One arginine on a helix of the transcriptional regulator MraZ sets the character of this site: in the starting antibody Fv, it faces two acidic side chains and another arginine at once. Around it, the target offers more charged residues and a pair of small alanines on loops.

The target: MFLGTYTPKLDDKGRLTLPAKFRDELTGGLVVTKGQDHSLAVYPKEEFAARARKAAAVSRTSPEARAFIRNLAASADEQRPDAQGRITLSVGHRSYAGLTRECVVIGSVDFLEIWDAQAWATYQEETEAAFAAAEDDVLDGFL

The starting design: VH: QITLKESGPTLVKPTQTLTLTCTFSGFSFEDEDVEISWIRQPPGKALEWLASIDSYDHKRYNPSLKSRLTVTKDTSKNQVVLTMTNMDPVDTATYYCARLTIEGESYWGQGTLVTVSS VL: DIQMTQSPSSLSTSVGDRVTITCRASQDIRDSLAWYQQKPGKAPKLLIYDADDLYSGVASRFSGSGSGTDFTFTISSLQPEDVATYFCQQYRDESLTFGQGTKLEIK

Here is the predicted structure of the unmutated complex.
């Protein structure tokens, strides 16, 4: 389970250290791909495979789902972190997410998201009021 | 400011269990995401990694020695402990603890020579 | 385990000469490779990390290059204080491994 907020720095070769507390979940392999809101998503390899299988079933009947899955899969980069927990982000991924040196990694329960720090701050500012006022049916499963 | 120091017996008899303690200062497992490694070097030979433990109690072991090794930590004492069972004269080496981290940080203890003989 | 094979095992050369040491990994380690210097009775000293990044405080005459399986360590102009054993170390996998070392001497 991936939870919390972390503020790693991106180096000049596109390397980023993933949170050390999640090392066991990611040493077996991971997939970096495009995420929503111009973020990157980092999945454990098995979680990505499970999502891809589910999405393949849906894409037979939905042009929108098919287009989304193609974009997701075409940008997918499978790798393993090194012994220091680092991954390398491609130029294409860094460009898509607008990453600068200051990054934010957040837990999204089953996967991680990588954001530019400023973009994350802006996203939080725009969405904080909606979260604080969220309707009971949105929150029922968590509270 | 960051220092590490190995302590324990310098002479061990064959079949005995070796226990070494790494005491460090200038950082703590509570305040930082760090990993401490144990590495040995037989006289005149190559370095050999033994085990590592990090702030989250994630442990890694050299596969060829895993059945003989245990690494633990005591966060409140800033200590990491290595236990190696069934010592043999071929295990005679200088034993180091080290903090090897991201962006090429490299902090080593001075090492302690452990001799295994009857 | 990923084996690291160093060459040569020893080298004797003159002050001011260019020194080249190679390290080969048994499988692709990308750029997860460090070079160390070790003097007798001392702990290793990191010189180069990530194949070609100079560690803080290390003289610019030291350099590294390569990726994948073949790596090179270079001293551009040998100094008397560079007499030591040099070795590579990979950190691509969970199991860390070191090269056998190259003993460098002055003629």
């Amino acid at each position: 389970m991936f939870l919390g907020t972390y503020t790693p720095k991106l180096d000049d070769k596109g390397r980023l250290t993933l949170p050390a507390k999640f090392r066991d979940e990611l040493t077996g392999g991971l997939v970096v791909t495009k995420g929503q809101d111009h973020s990157l998503a980092v999945y454990p390899k098995e979680e990505f495979a499970a999502r891809a299988r589910k999405a393949a079933a849906v894409s037979r009947t939905s042009p929108e789902a098919r287009a989304f899955i193609r974009n997701l899969a075409a940008s997918a980069d499978e790798q393993r972190p090194d012994a220091q927990g680092r991954i390398t982000l491609s130029v294409g991924h860094r460009s898509y997410a607008g990453l600068t040196r200051e990054c934010v990694v957040i837990g999204s329960v089953d996967f991680l998201e990588i954001w530019d720090a400023q973009a994350w701050a802006t996203y939080q500012e725009e969405t904080e009021a909606a979260f604080a006022a969220a309707e009971d049916d949105v929150l029922d499963g968590f509270l | 400011q960051i220092t590490l120091k190995e302590s324990g017996p310098t002479l061990v008899k064959p079949t005995q269990t070796l226990t070494l303690t790494c005491t460090f200062s200038g950082f703590s497992f509570e305040d930082e995401d760090v990993e401490i490694s144990w590495i040995r070097q037989p006289p005149g030979k190559a370095l050999e990694w033994l085990a590592s433990i990090d702030s989250y109690d994630h442990k890694r072991y050299n596969p060829s020695l895993k059945s003989r090794l245990t690494v633990t930590k005591d966060t409140s004492k800033n200590q990491v402990v290595l236990t190696m069972t069934n010592m043999d004269p071929v295990d005679t080496a200088t034993y180091y603890c080290a903090r090897l981290t991201i962006e090429g940080e490299s902090y080593w203890g001075q090492g302690t020579l452990v001799t295994v003989s009857s | 385990d990923i084996q690291m094979t160093q060459s040569p095992s020893s080298l004797s050369t003159s002050v001011g000469d260019r020194v080249t040491i190679t390290c080969r990994a048994s499988q692709d380690i990308r750029d997860s490779l460090a070079w160390y210097q070790q003097k007798p009775g001392k702990a290793p000293k990191l010189l180069i990390y990530d194949a070609d990044d100079l560690y803080s405080g290390v003289a610019s005459r030291f350099s590294g290059s390569g990726s994948g399986t073949d790596f090179t360590f270079t001293i551009s102009s040998l100094q008397p204080e560079d007499v030591a054993t040099y070795f590579c170390q990979q950190y691509r996998d969970e199991s860390l491994t070191f090269g056998q070392g190259t003993k460098l001497e002055i003629k």

The structures here are computed, and each effect on binding is a judgement from a model's assessment of the interface, with nothing measured. Numbering runs sequentially along each chain, without an antibody scheme.

That target arginine is Arg23. Heavy-chain Glu35 and Asp54 form salt bridges with it, while heavy-chain Arg60 sits close by. Light-chain aspartates pair with the target's Lys13, Arg15, Arg80 and Arg86, and the third loops of both chains meet the target loop carrying Ala83 and Gln84.

## Variant 1: heavy-chain Tyr56Glu

We begin in CDR-H2, where heavy-chain Tyr56Glu is predicted to weaken binding greatly. The tyrosine rests against the target's Ala20 and Lys21; with glutamate, the complex can no longer be modelled with confidence. An acid beside a lysine may look attractive, but it probably cannot replace the broad surface of a ring. The starting design remains the running best.

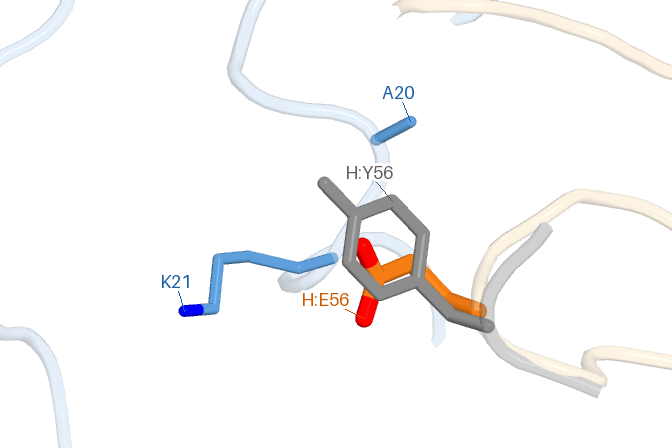
Heavy-chain Tyr56Glu laid onto the earlier design's pose, with the old side chain gray, the new one orange, and target Ala20 and Lys21 blue. In every panel, a dashed line is a polar contact in that particular model; the text goes by what most predictions agree on, which may be fewer bonds.

## Variant 2: heavy-chain Glu103Asp

Heavy-chain Glu103Asp, in CDR-H3, is also predicted to weaken binding sharply. The glutamate has no stable contact with the target, yet shortening it by one carbon leaves the antibody without a reliable placement. The contacts do not explain this, and we keep glutamate.

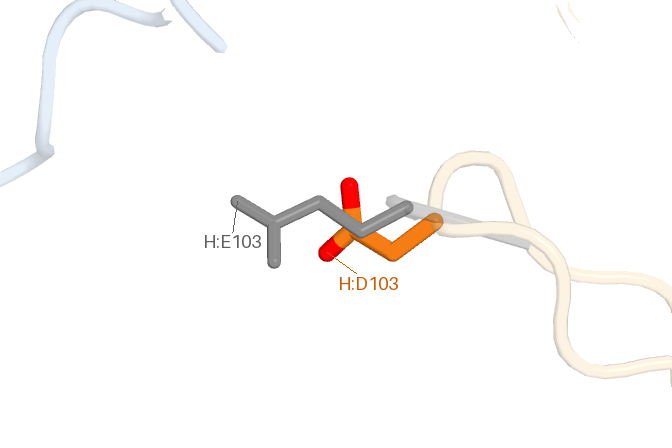
Heavy-chain Glu103Asp, with no target residue near enough to draw.

## Variant 3: heavy-chain Thr101Gly

In the same loop, heavy-chain Thr101Gly is predicted to strengthen binding, and it becomes the running best. Threonine hydrogen-bonds to the target's Gln84 through its backbone, so glycine can keep that bond without a side chain. Elsewhere, light-chain Ser32 gains a hydrogen bond to target Asp82. Removing a branched side chain may let the loop settle more comfortably.

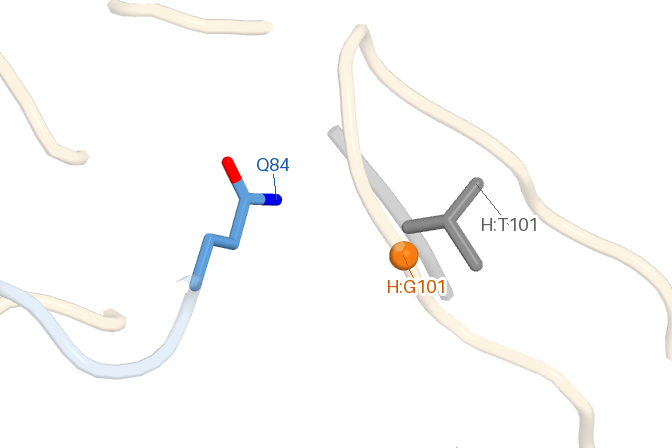
Heavy-chain Thr101Gly beside target Gln84.

## Variant 4: heavy-chain His58Ala

Back in CDR-H2, predicted binding weakens greatly with heavy-chain His58Ala. The histidine lies against the target's Lys21, Arg23 and Asp24, where a loop runs into a helix. With alanine, no dependable arrangement of the complex emerges. A methyl group is presumably too small to cover this patch, so histidine stays.

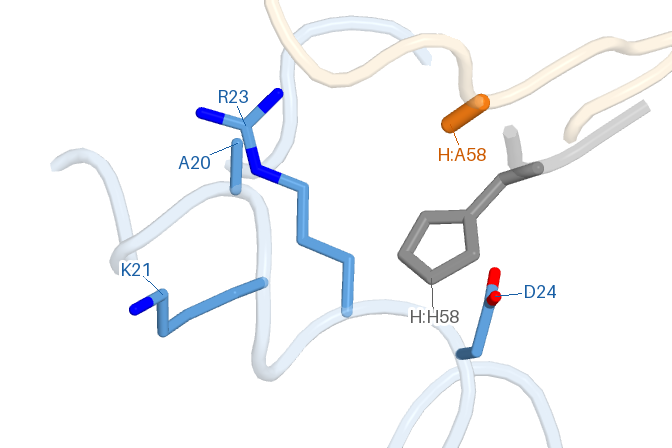
Heavy-chain His58Ala among target Ala20, Lys21, Arg23 and Asp24.

## Variant 5: light-chain Tyr91Arg

Now we cross to CDR-L3, where light-chain Tyr91Arg is predicted to strengthen binding. Arginine keeps the main-chain hydrogen bond with target Ala83 but gives up the tyrosine's packing against target Gln84, which heavy-chain Ile102 now touches. Next door, light-chain Arg92 gains hydrogen bonds to the backbone of target Pro81 and Ala83, although light-chain Ser32 loses its bond to target Asp82.

The benefit may therefore come from how the neighbours sit, since the new side chain shows no contact of its own. We carry this replacement forward.

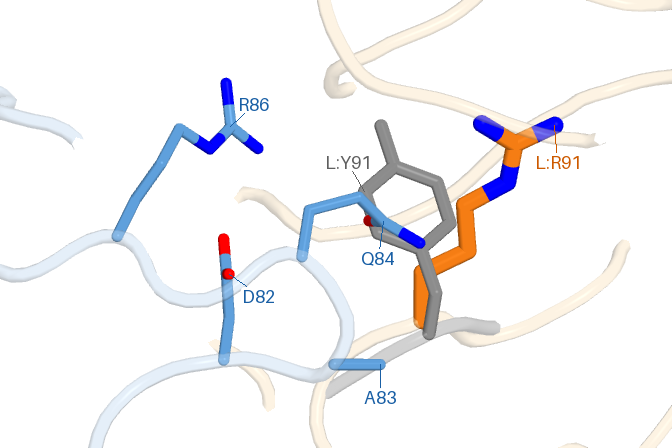
Light-chain Tyr91Arg with target Asp82, Ala83, Gln84 and Arg86.

## Variant 6: light-chain Glu94Tyr

Further along CDR-L3, light-chain Glu94Tyr strengthens predicted binding and joins the running best. Glutamate both touches and hydrogen-bonds to the target's helical Thr27; tyrosine keeps only the packing. Meanwhile, heavy-chain Arg60 leaves target Arg23 for a salt bridge with target Asp24 and a hydrogen bond to Thr27, and heavy-chain Glu35 loses its bridge to Arg23. A neutral ring may suit this helix face better than a charge, though the rearrangement could also contribute.

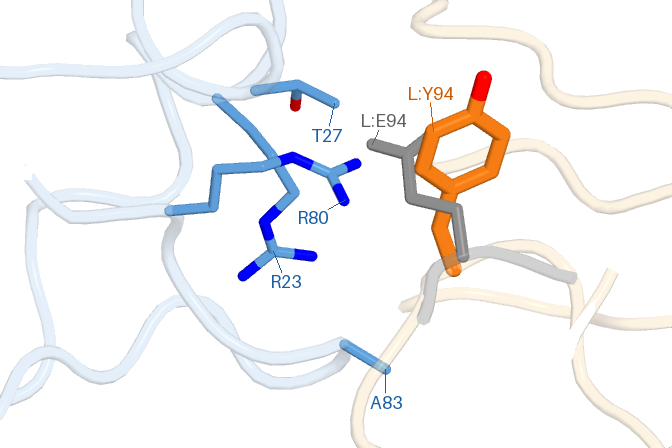
Light-chain Glu94Tyr with target Arg23, Thr27, Arg80 and Ala83.

## Variant 7: heavy-chain Arg60Glu

Reversing a charge in CDR-H2, heavy-chain Arg60Glu is predicted to weaken binding. The arginine's links to target Asp24 and Thr27 disappear, and glutamate only grazes target Arg23. Heavy-chain Glu35 regains its salt bridge to Arg23, but that does not rescue the variant. Another acid may be unwelcome so near target Asp24, and we keep arginine.

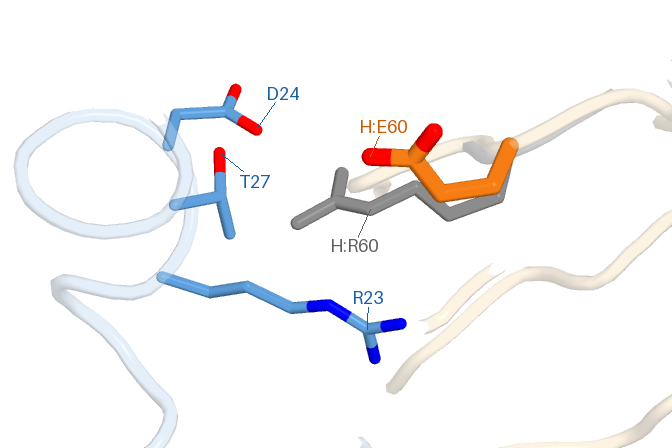
Heavy-chain Arg60Glu facing target Arg23, Asp24 and Thr27.

## Variant 8: heavy-chain His58Ser

With heavy-chain His58Ser, binding is predicted to weaken. In the running best, histidine hydrogen-bonds to the backbone of target Lys21 and nestles against that residue and target Arg23 and Asp24. Serine offers just a hydrogen bond to Asp24. Heavy-chain Arg60 also loses its bond to target Thr27 and approaches Arg23, while heavy-chain Glu35 recovers its bridge.

Taken with the alanine result, this suggests that the ring's bulk matters, so histidine again stays.

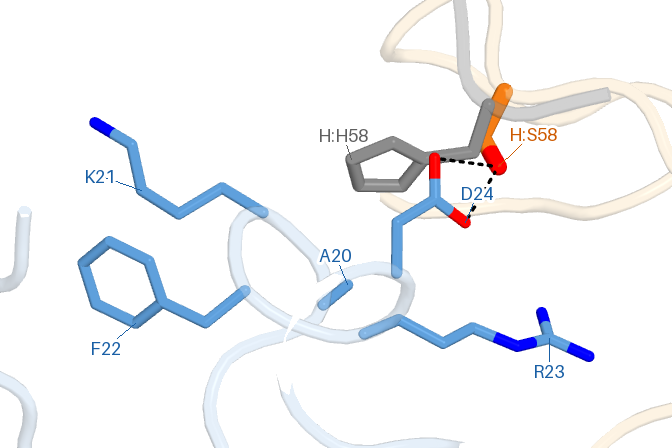
Heavy-chain His58Ser beside the target stretch from Ala20 to Asp24.

## Variant 9: heavy-chain Ser106Asn

Heavy-chain Ser106Asn, near the end of CDR-H3, is predicted to strengthen binding and gives us a new running best. Neither serine nor asparagine holds a lasting contact with the target. The differences appear at target Arg23, which regains salt bridges from heavy-chain Glu35 and Asp54, along with the nearby positive charge of heavy-chain Arg60. The effect is probably indirect, and the contacts do not show how it travels.

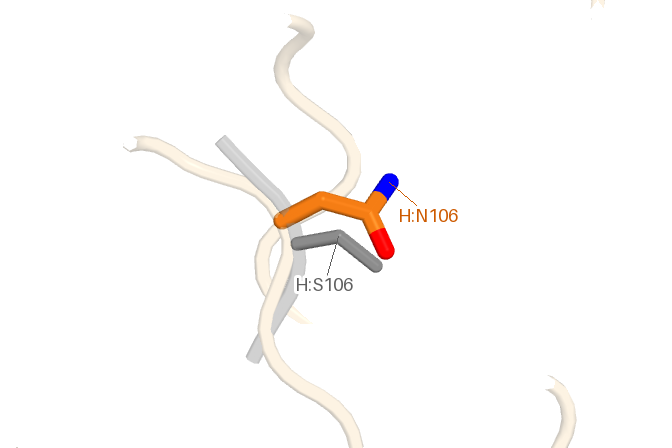
Heavy-chain Ser106Asn, with no target residue within drawing range.

## Variant 10: heavy-chain Tyr56Asp

Returning to CDR-H2, we find that heavy-chain Tyr56Asp is predicted to weaken binding severely. Aspartate does form a salt bridge with target Lys21. Heavy-chain His58 even gains a hydrogen bond to target Asp24, and light-chain Asp53 gains bridges to target Lys13 and Arg15.

But the ring's packing against target Ala20 and Lys21 is gone, and heavy-chain Asp33 loses touch with Ala20 too. Both acids tried here suggest that covering this loop matters more than pairing with its charge. We keep tyrosine.

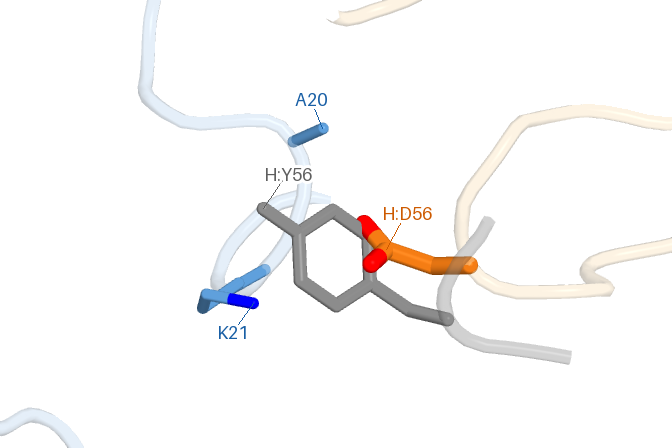
Heavy-chain Tyr56Asp next to target Ala20 and Lys21.

## Variant 11: heavy-chain Gly104Ser

Heavy-chain Gly104Ser leaves predicted binding essentially unchanged. This CDR-H3 position makes no consistent target contact with either residue. Target Arg23 loses both its bridge from heavy-chain Asp54 and its closeness to heavy-chain Arg60, changes that may offset each other. The running best keeps glycine.

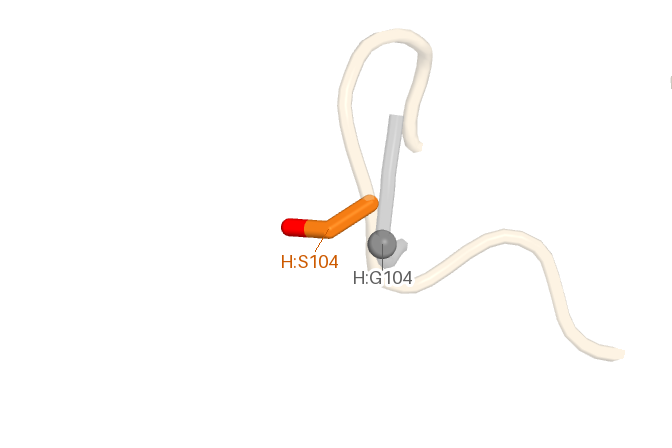
Heavy-chain Gly104Ser, with no target residue close enough to show.

## Variant 12: heavy-chain Glu35Asn

In CDR-H1, heavy-chain Glu35Asn is predicted to weaken binding by a wide margin. Glutamate forms a salt bridge with target Arg23, whereas the shorter, neutral asparagine finds no steady partner. Heavy-chain Asp54 loses its bridge as well. Heavy-chain Asp33 picks up Arg23, and light-chain Asp50 adds contacts with target Lys13 and Arg15, but these apparently cannot compensate. Glutamate's reach and charge both seem useful, and it stays.

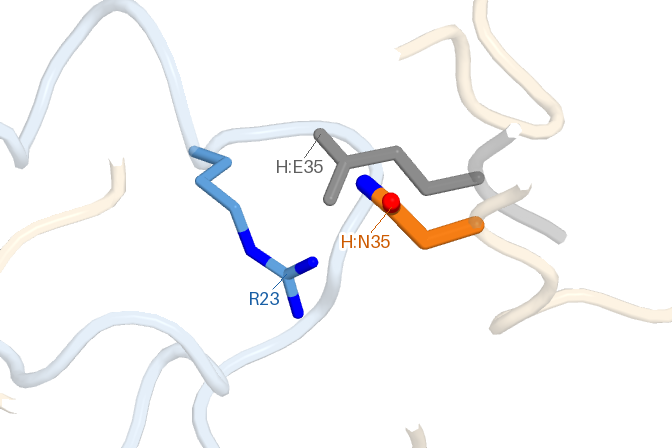
Heavy-chain Glu35Asn with target Arg23.

## Variant 13: light-chain Tyr94Lys

Predicted binding becomes much weaker with light-chain Tyr94Lys. Tyrosine sits against target Thr27, while lysine only brushes it. Heavy-chain Arg60 no longer crowds target Arg23, yet any relief is insufficient. Tyrosine now outranks both an acid and a base here, probably because a broad, uncharged surface fits best, and we retain it.

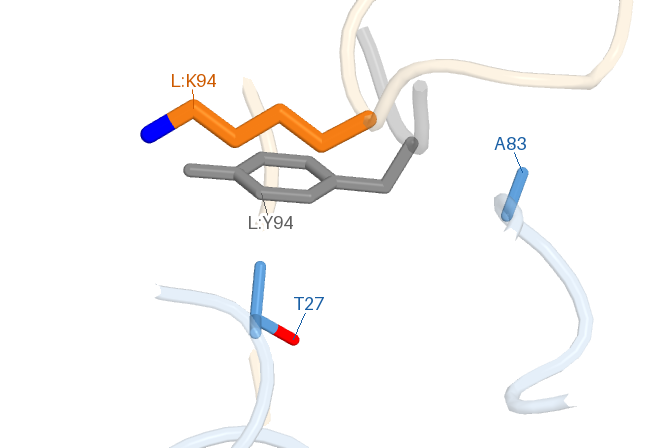
Light-chain Tyr94Lys near target Thr27 and Ala83.

## Variant 14: heavy-chain Arg60Ser

Heavy-chain Arg60Ser is predicted to leave binding about the same. In the running best, arginine presses against target Arg23 despite their like charges; serine hydrogen-bonds to it instead. Light-chain Tyr94 gains packing against target Arg23 and Ala83, and light-chain Asp53 bridges to target Lys13, but heavy-chain Asp54 loses its bridge to Arg23. The exchanges appear to balance. Arginine stays, although it does not seem essential.

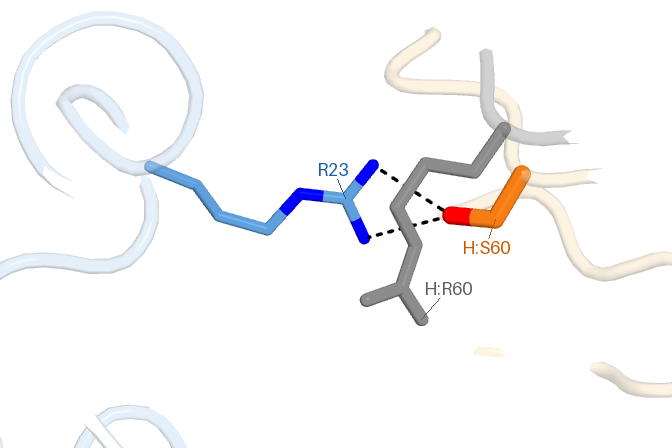
Heavy-chain Arg60Ser beside target Arg23.

## Variant 15: light-chain Leu96Arg

Light-chain Leu96Arg, in CDR-L3, is predicted to weaken binding greatly, so leucine stays. Leucine scarcely reaches target Ala83, whereas arginine packs against it and hydrogen-bonds to its backbone, and light-chain Tyr94 gains contact with it too. However, target Arg23 loses its bridge from heavy-chain Asp54 and its proximity to heavy-chain Arg60.

The same losses accompany heavy-chain Gly104Ser at no apparent cost, so the contacts do not explain this result well. One possibility is the penalty for burying a large, charged group where the two antibody chains meet.

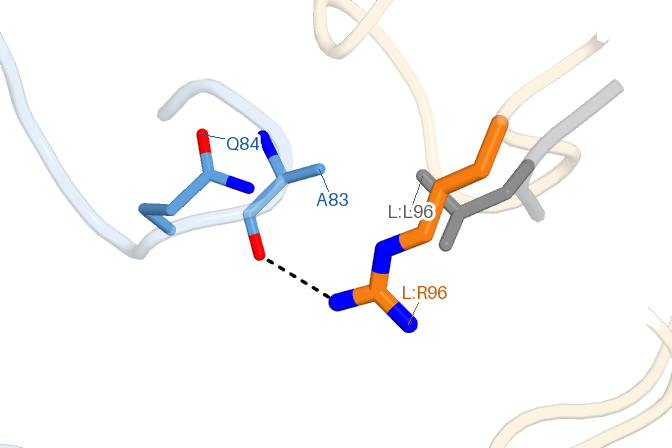
Light-chain Leu96Arg with target Ala83 and Gln84.

## What MraZ asks of a binder

The best design overall combines heavy-chain Thr101Gly/Ser106Asn with light-chain Tyr91Arg/Glu94Tyr, and it is predicted to bind far more strongly than the start.

Its sequence: VH: QITLKESGPTLVKPTQTLTLTCTFSGFSFEDEDVEISWIRQPPGKALEWLASIDSYDHKRYNPSLKSRLTVTKDTSKNQVVLTMTNMDPVDTATYYCARLGIEGENYWGQGTLVTVSS VL: DIQMTQSPSSLSTSVGDRVTITCRASQDIRDSLAWYQQKPGKAPKLLIYDADDLYSGVASRFSGSGSGTDFTFTISSLQPEDVATYFCQQRRDYSLTFGQGTKLEIK

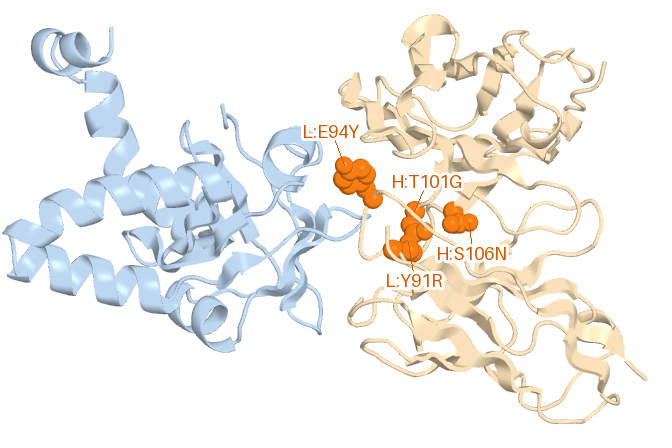
The whole final complex, with the target pale blue, the binder pale orange, and side chains that differ from the start as orange spheres.

The predictions favor meeting target Arg23 with acids, at heavy-chain Glu35 in particular, with heavy-chain Asp54 alongside. Around that charged centre they favor rings: heavy-chain Tyr56 over target Ala20 and Lys21, heavy-chain His58 against target Lys21, Arg23 and Asp24, and light-chain Tyr94 on target Thr27.

Along the target loop from Arg80 to Gln84, the favored design uses light-chain Arg91 and Arg92 to bond with the backbone, and heavy-chain Ile102 for packing. Heavy-chain Gly101 and Asn106 seem to help indirectly. Light-chain Asp31, Asp50, Asp52 and Asp93 meet the target's Lys13, Arg15, Arg80 and Arg86, although no variant tests these aspartates.

The predictions disfavor trading the rings for small or charged side chains, shortening heavy-chain Glu103, and placing glutamate at heavy-chain position 60 or arginine at light-chain position 96. On this target, a new salt bridge or hydrogen bond can accompany much weaker predicted binding, so always ask what a replacement gives up to make it.